The surface covered by the binder was a largely acidic stretch of helices and adjoining loops on a metalloregulator ArsR/SmtB family transcription factor from Aggregatilinea. The binder was a nanobody of 116 residues, numbered here sequentially along its chain. All structures and binding effects described are computational predictions, and none was measured.

Target sequence: MPTTPLTLSDPHPASAARRTSCSSRDTTLHLTADEADRFAALSKTLGHPVRVQIVDLLSRYGGDVCVCDIERHFDLTQPTISHHLKVLREAGLIDAEQRGLWIYYQLRPGTLDGLRDWLDHLK

Starting nanobody: EVQLVESGGGLVQAGGSLGLSCSASGLTDRIVSMGWYRQAPGKQREFVARIARKGRTNYADTVKGRFTISRDNAKNTVYLQMNSLKPEDTAVYYCSSIILLGVEYWGQGTLVTVSS

The nanobody's CDR1 reached both target E35 and the helix carrying D113 and D117. CDR2 faced that same helix, CDR3 lay against D34, E35, R38, F39 and G110, and framework F47 rested on target P109. Substitutions always refer to the binder, and each trial was compared with the best design so far, called the working design.

The first trial was R50D + R53H + R56S + L101F. Binder R50 had grazed target P109, G110 and D113, R53 had formed a salt bridge with D117, and R56 had sat near the like-charged R116. L101 had packed against D34 and E35, with a backbone hydrogen bond to R38. The set was predicted to destabilize the complex greatly. No reliable pose emerged, perhaps because three arginines were withdrawn from an acidic surface.

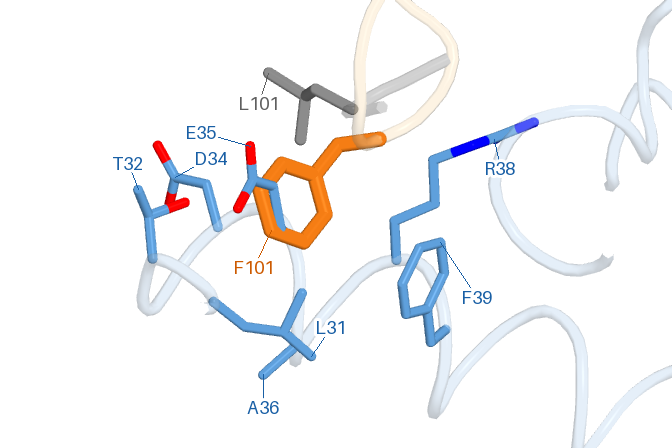
L101F overlaid on the earlier pose near target D34, E35 and R38, with the old side chain gray, the new one orange and target residues blue. Dashes in these pictures mark polar contacts in a single prediction; the text follows the consensus of the predictions, so the two can differ.

S33H + L100N + L101Y + G102Y altered CDR1 and the CDR3 tip. S33 had hydrogen-bonded to target D113, L100 had packed on E35, F39 and G114, and L101 and G102 had adjoined R38. Following these substitutions, predicted binding was sharply reduced. The binder had no dependable placement, and no single cause could be separated.

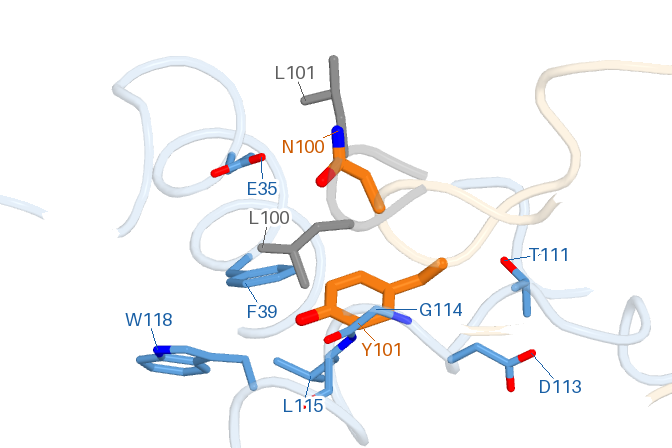
L101Y and L100N overlaid on the earlier pose near target E35, F39 and G114.

S33H + R53H + R56E + L100W replaced the residues facing target D113, D117, R116 and F39, respectively. The working design remained by far the better predicted binder. The variant's pose was unresolved, so any benefit of placing glutamate opposite R116 could not be seen.

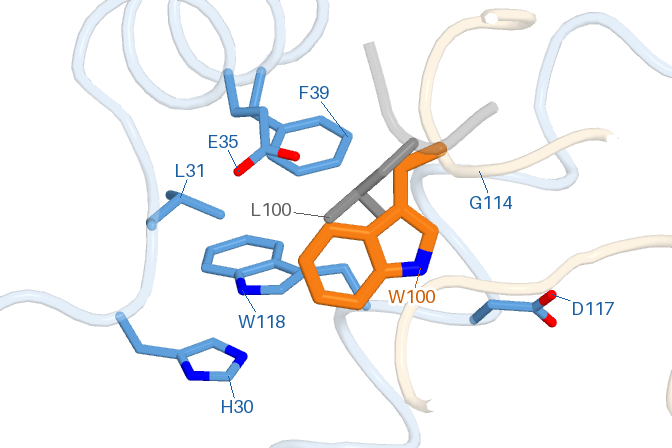
L100W beside target E35, F39 and G114.

R53P alone replaced the CDR2 arginine paired with target D117. The model estimated that it greatly diminished binding, and gave no trustworthy pose. Proline both removes the charge and restricts the backbone, and either could have been responsible.

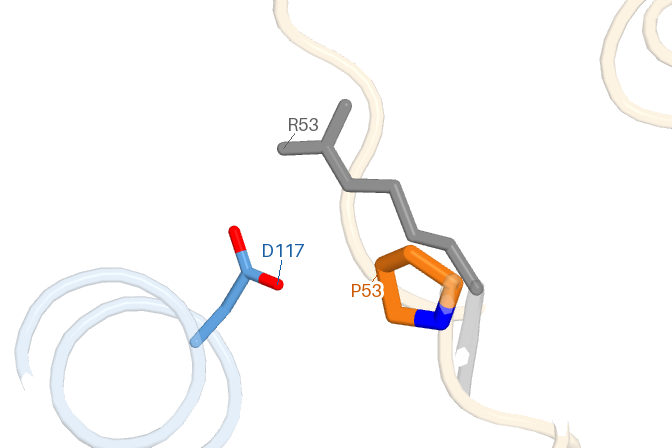
R53P beside target D117.

R53E + K54D + L100F + L101R changed the partner of target D117, a lysine just reaching D120, and the two leucines against E35. Predicted binding went down steeply. No convincing complex formed, plausibly because two new carboxylates faced the target's aspartates.

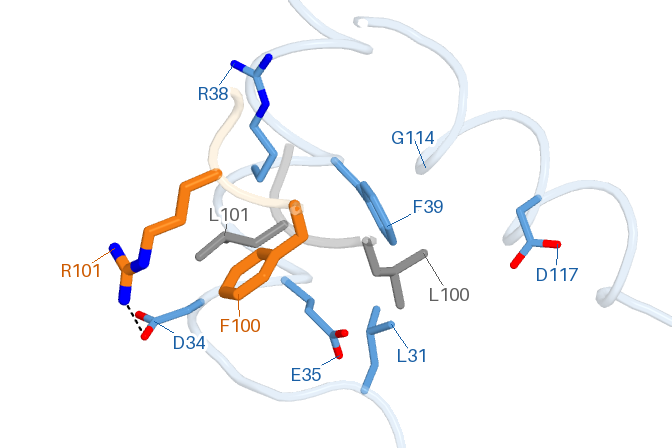
L100F and L101R among target D34, E35, R38 and F39.

In K54S + I98V + L101Y + G102P, the outgoing residues had skimmed target D120, packed on G110, rested on D34 and E35, and brushed R38, respectively. The computed strength of binding shrank greatly. The pose was uncertain, and proline beside a bulky tyrosine may have distorted CDR3.

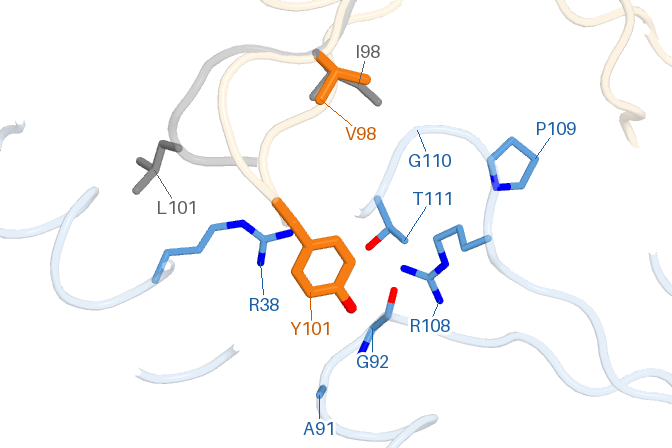
L101Y and I98V overlaid on the earlier pose near target R38, G110 and T111.

S33I + R53L + R56L + L101F put hydrophobic side chains at the positions facing target D113, D117, R116 and the D34/E35 pair. The modelled complex was severely destabilized, with no settled orientation. Covering charged groups without offering polar partners is generally costly, which may have mattered here.

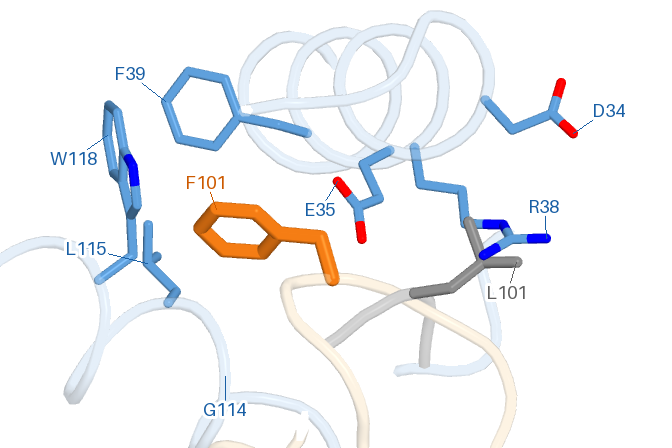
L101F near target D34, E35, R38 and F39.

R53S + K54M + L101F + G102S replaced the basic pair facing target D117 and D120, along with the CDR3 residues beside R38. Expected binding was much reduced. Without a credible pose, the loss of charge could not be distinguished from the added bulk at position 101.

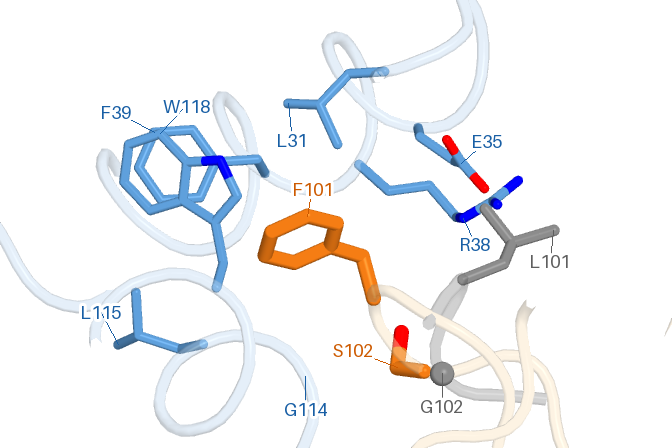
L101F and G102S near target E35, R38 and F39.

S33E changed only the serine that hydrogen-bonded to and packed against target D113. The working design was predicted to outperform it by a wide margin. No firm pose was found, and repulsion between glutamate and D113 was a likely contributor.

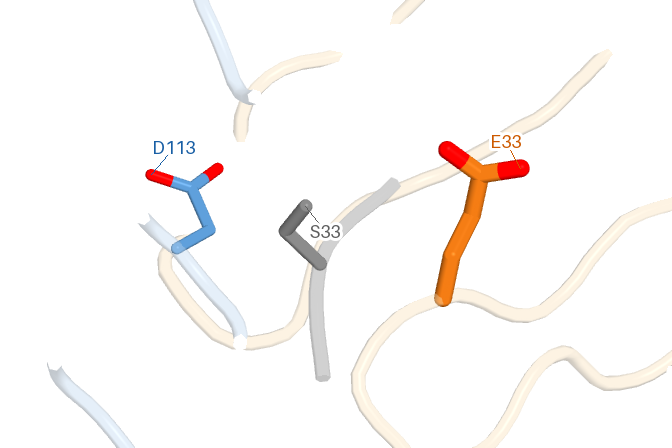
S33E beside target D113.

R30L replaced the CDR1 arginine that formed a salt bridge with target E35 and a hydrogen bond to the backbone of H30. The model estimated a large loss of binding and could not place the binder reliably. Leucine can make neither interaction, suggesting that this was a polar anchor.

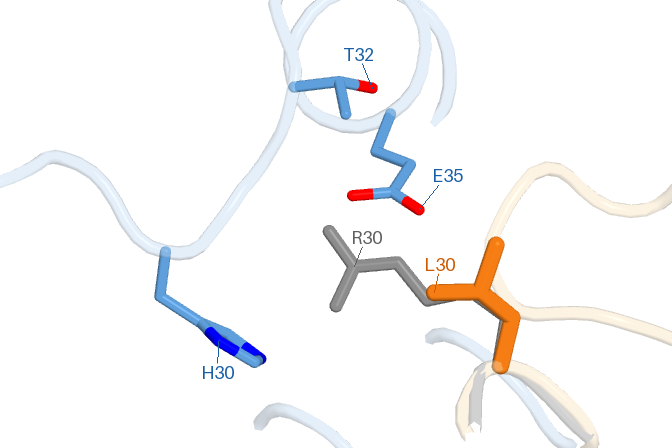
R30L overlaid on the earlier pose near target H30, T32 and E35.

S33R + R53G + R56Y + G102H altered the contacts with target D113 and D117 and the residues near R116 and R38. Predicted binding fell sharply. The pose was again indeterminate, leaving the individual effects unknown.

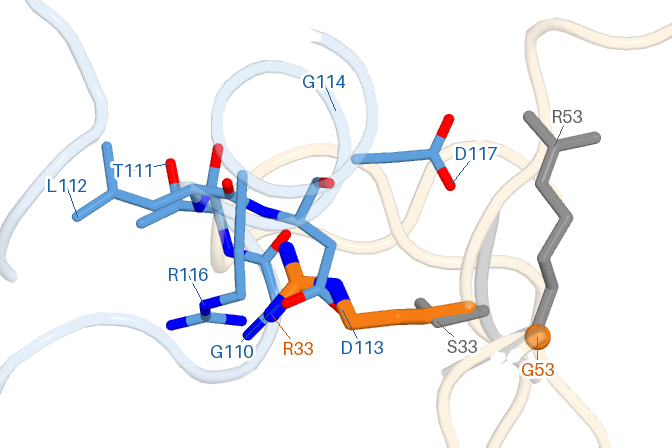
S33R and R53G overlaid on the earlier pose near target D113, R116 and D117.

S33R was then tried alone, replacing the hydroxyl that bonded to target D113. For this variant, computed binding weakened greatly, and no clear pose emerged. Since long side chains of either charge had fared badly at position 33, limited room seemed a better explanation than charge alone.

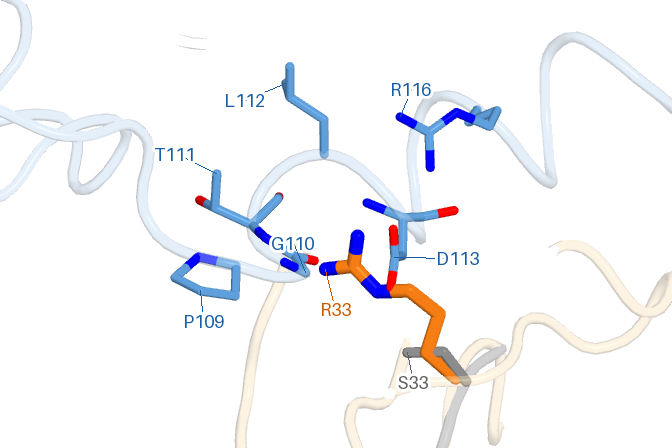
S33R overlaid on the earlier pose near target G110 and D113.

L101T replaced the CDR3 leucine that packed on target D34 and E35 and bonded through its backbone to R38. It was predicted to stabilize the complex, and the variant became the working design. Threonine kept the packing on D34 and E35 but not the R38 bond. Elsewhere, binder R56 came to pack on target R116, and L100 drew away from G114. A smaller, polar side chain probably suited the acidic rim better than leucine.

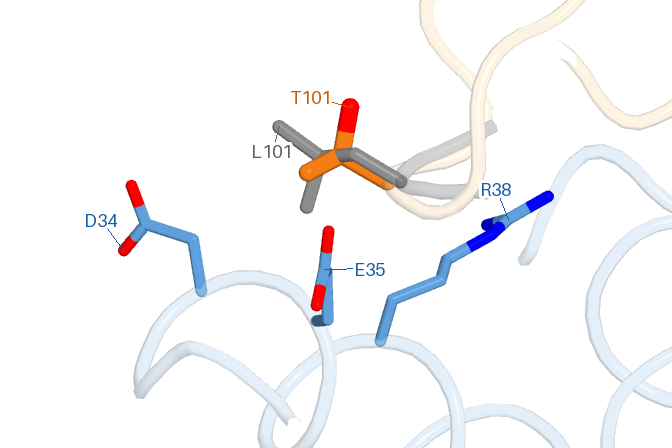
L101T beside target D34, E35 and R38.

I98S + L100R + T101H + G102A remodelled the CDR3 of that design, where I98 packed on target G110, L100 on E35, and T101 on D34 and E35, while G102 grazed R38. Predicted binding was greatly reduced. Yet R100 formed a salt bridge with target D117 and packed on E35, F39, G114 and W118. H101 kept threonine's contacts, A102 packed on R38, and binder R50 engaged G110 and D113. S98 had no steady contact. Losing the isoleucine's packing or burying arginine near aromatic rings may have outweighed the gains, but the contacts did not settle the matter.

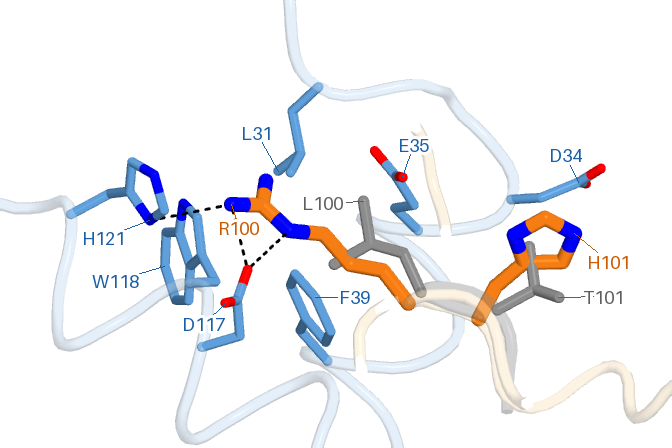
L100R and T101H among target D34, E35, F39, D117 and W118.

R30Y put an aromatic ring in place of the arginine holding target H30 and E35. The working design stayed the better predicted binder. Tyrosine only brushed D34, and the pose shifted. Binder V32 left D113 and D117, and R53 lost its salt bridge, while S33, Q44 and R50 found contacts with target G110, E97 and P109, respectively. Arginine had apparently helped fix the binder's orientation.

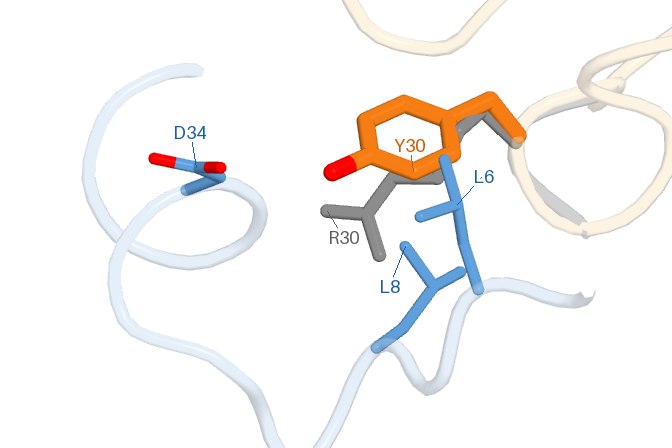
R30Y, with the old binder overlaid on the new pose, near target L6, L8 and D34.

T28I + S33N + R50I + A52G changed the serine bonded to target D113, the arginine grazing P109, G110 and D113, and two residues without steady target contacts. The model estimated that the set boosted binding, and it was carried forward alongside L101T. N33 kept a hydrogen bond to D113 and added one to the G110 backbone. I50 lightly touched P109 and G110, while I28 and G52 stayed out of contact. Binder K54 gained a salt bridge with target D120 and I98 packed on T111, but V32 and R53 lost their contacts with D117. Asparagine's compact amide may have fitted where longer side chains could not, although no substitution could be credited individually.

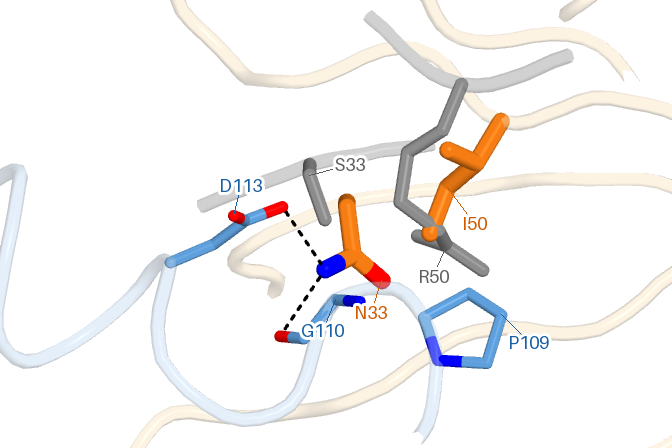
S33N and R50I beside target P109, G110 and D113.

R30S shortened the side chain that still engaged target H30 and E35 in the new working design. Predicted binding went down. Serine made no lasting contact, and binder L100 lost its packing on target F39. Like leucine and tyrosine, serine apparently could not replace arginine's combination of reach and charge.

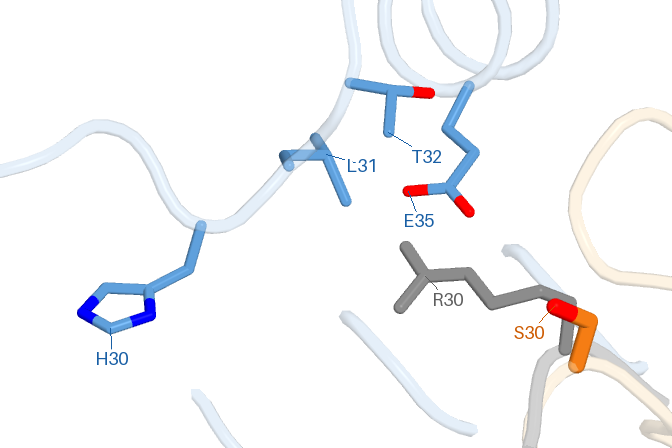
R30S near target H30, T32 and E35.

The best design overall carried T28I + S33N + R50I + A52G + L101T. It was predicted to bind far better than the starting nanobody, with moderate confidence in the modelled interface.

Final nanobody: EVQLVESGGGLVQAGGSLGLSCSASGLIDRIVNMGWYRQAPGKQREFVAIIGRKGRTNYADTVKGRFTISRDNAKNTVYLQMNSLKPEDTAVYYCSSIILTGVEYWGQGTLVTVSS

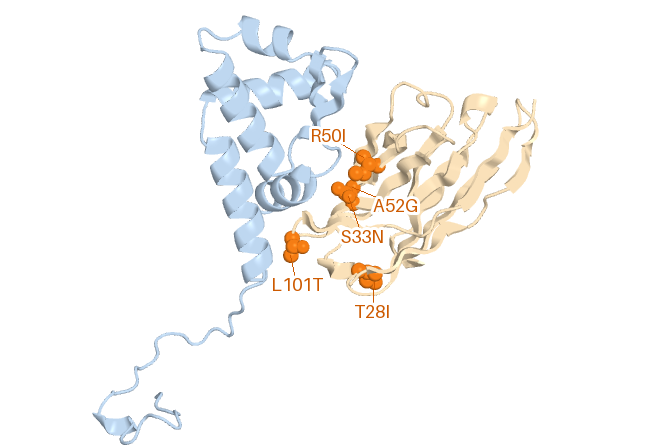
The final complex, with the target pale blue, the binder pale orange and the side chains that differ from the start as orange spheres.

The predictions favored arginine at binder position 30 to hold target E35 and the H30 backbone, a compact, neutral hydrogen-bonding residue at 33 against D113, and threonine over leucine at 101 against D34 and E35. Between these polar sites, the best design used hydrophobic packing: V32 on target G114, F47 on P109, I98 on G110 and T111, and L100 on E35 and F39. Binder K54 paired with target D120, E104 paired with R108, and R56 packed on R116 despite their like charge. The salt bridge from R53 to D117 was absent from that design, although the arginine itself was retained.

The predictions disfavored replacing R30, placing long charged side chains at 33, and introducing proline at 53. Acidic residues in CDR2 and aromatic residues at 100 or 101 also fared poorly, but were tested only in combinations, so the case against them was weaker.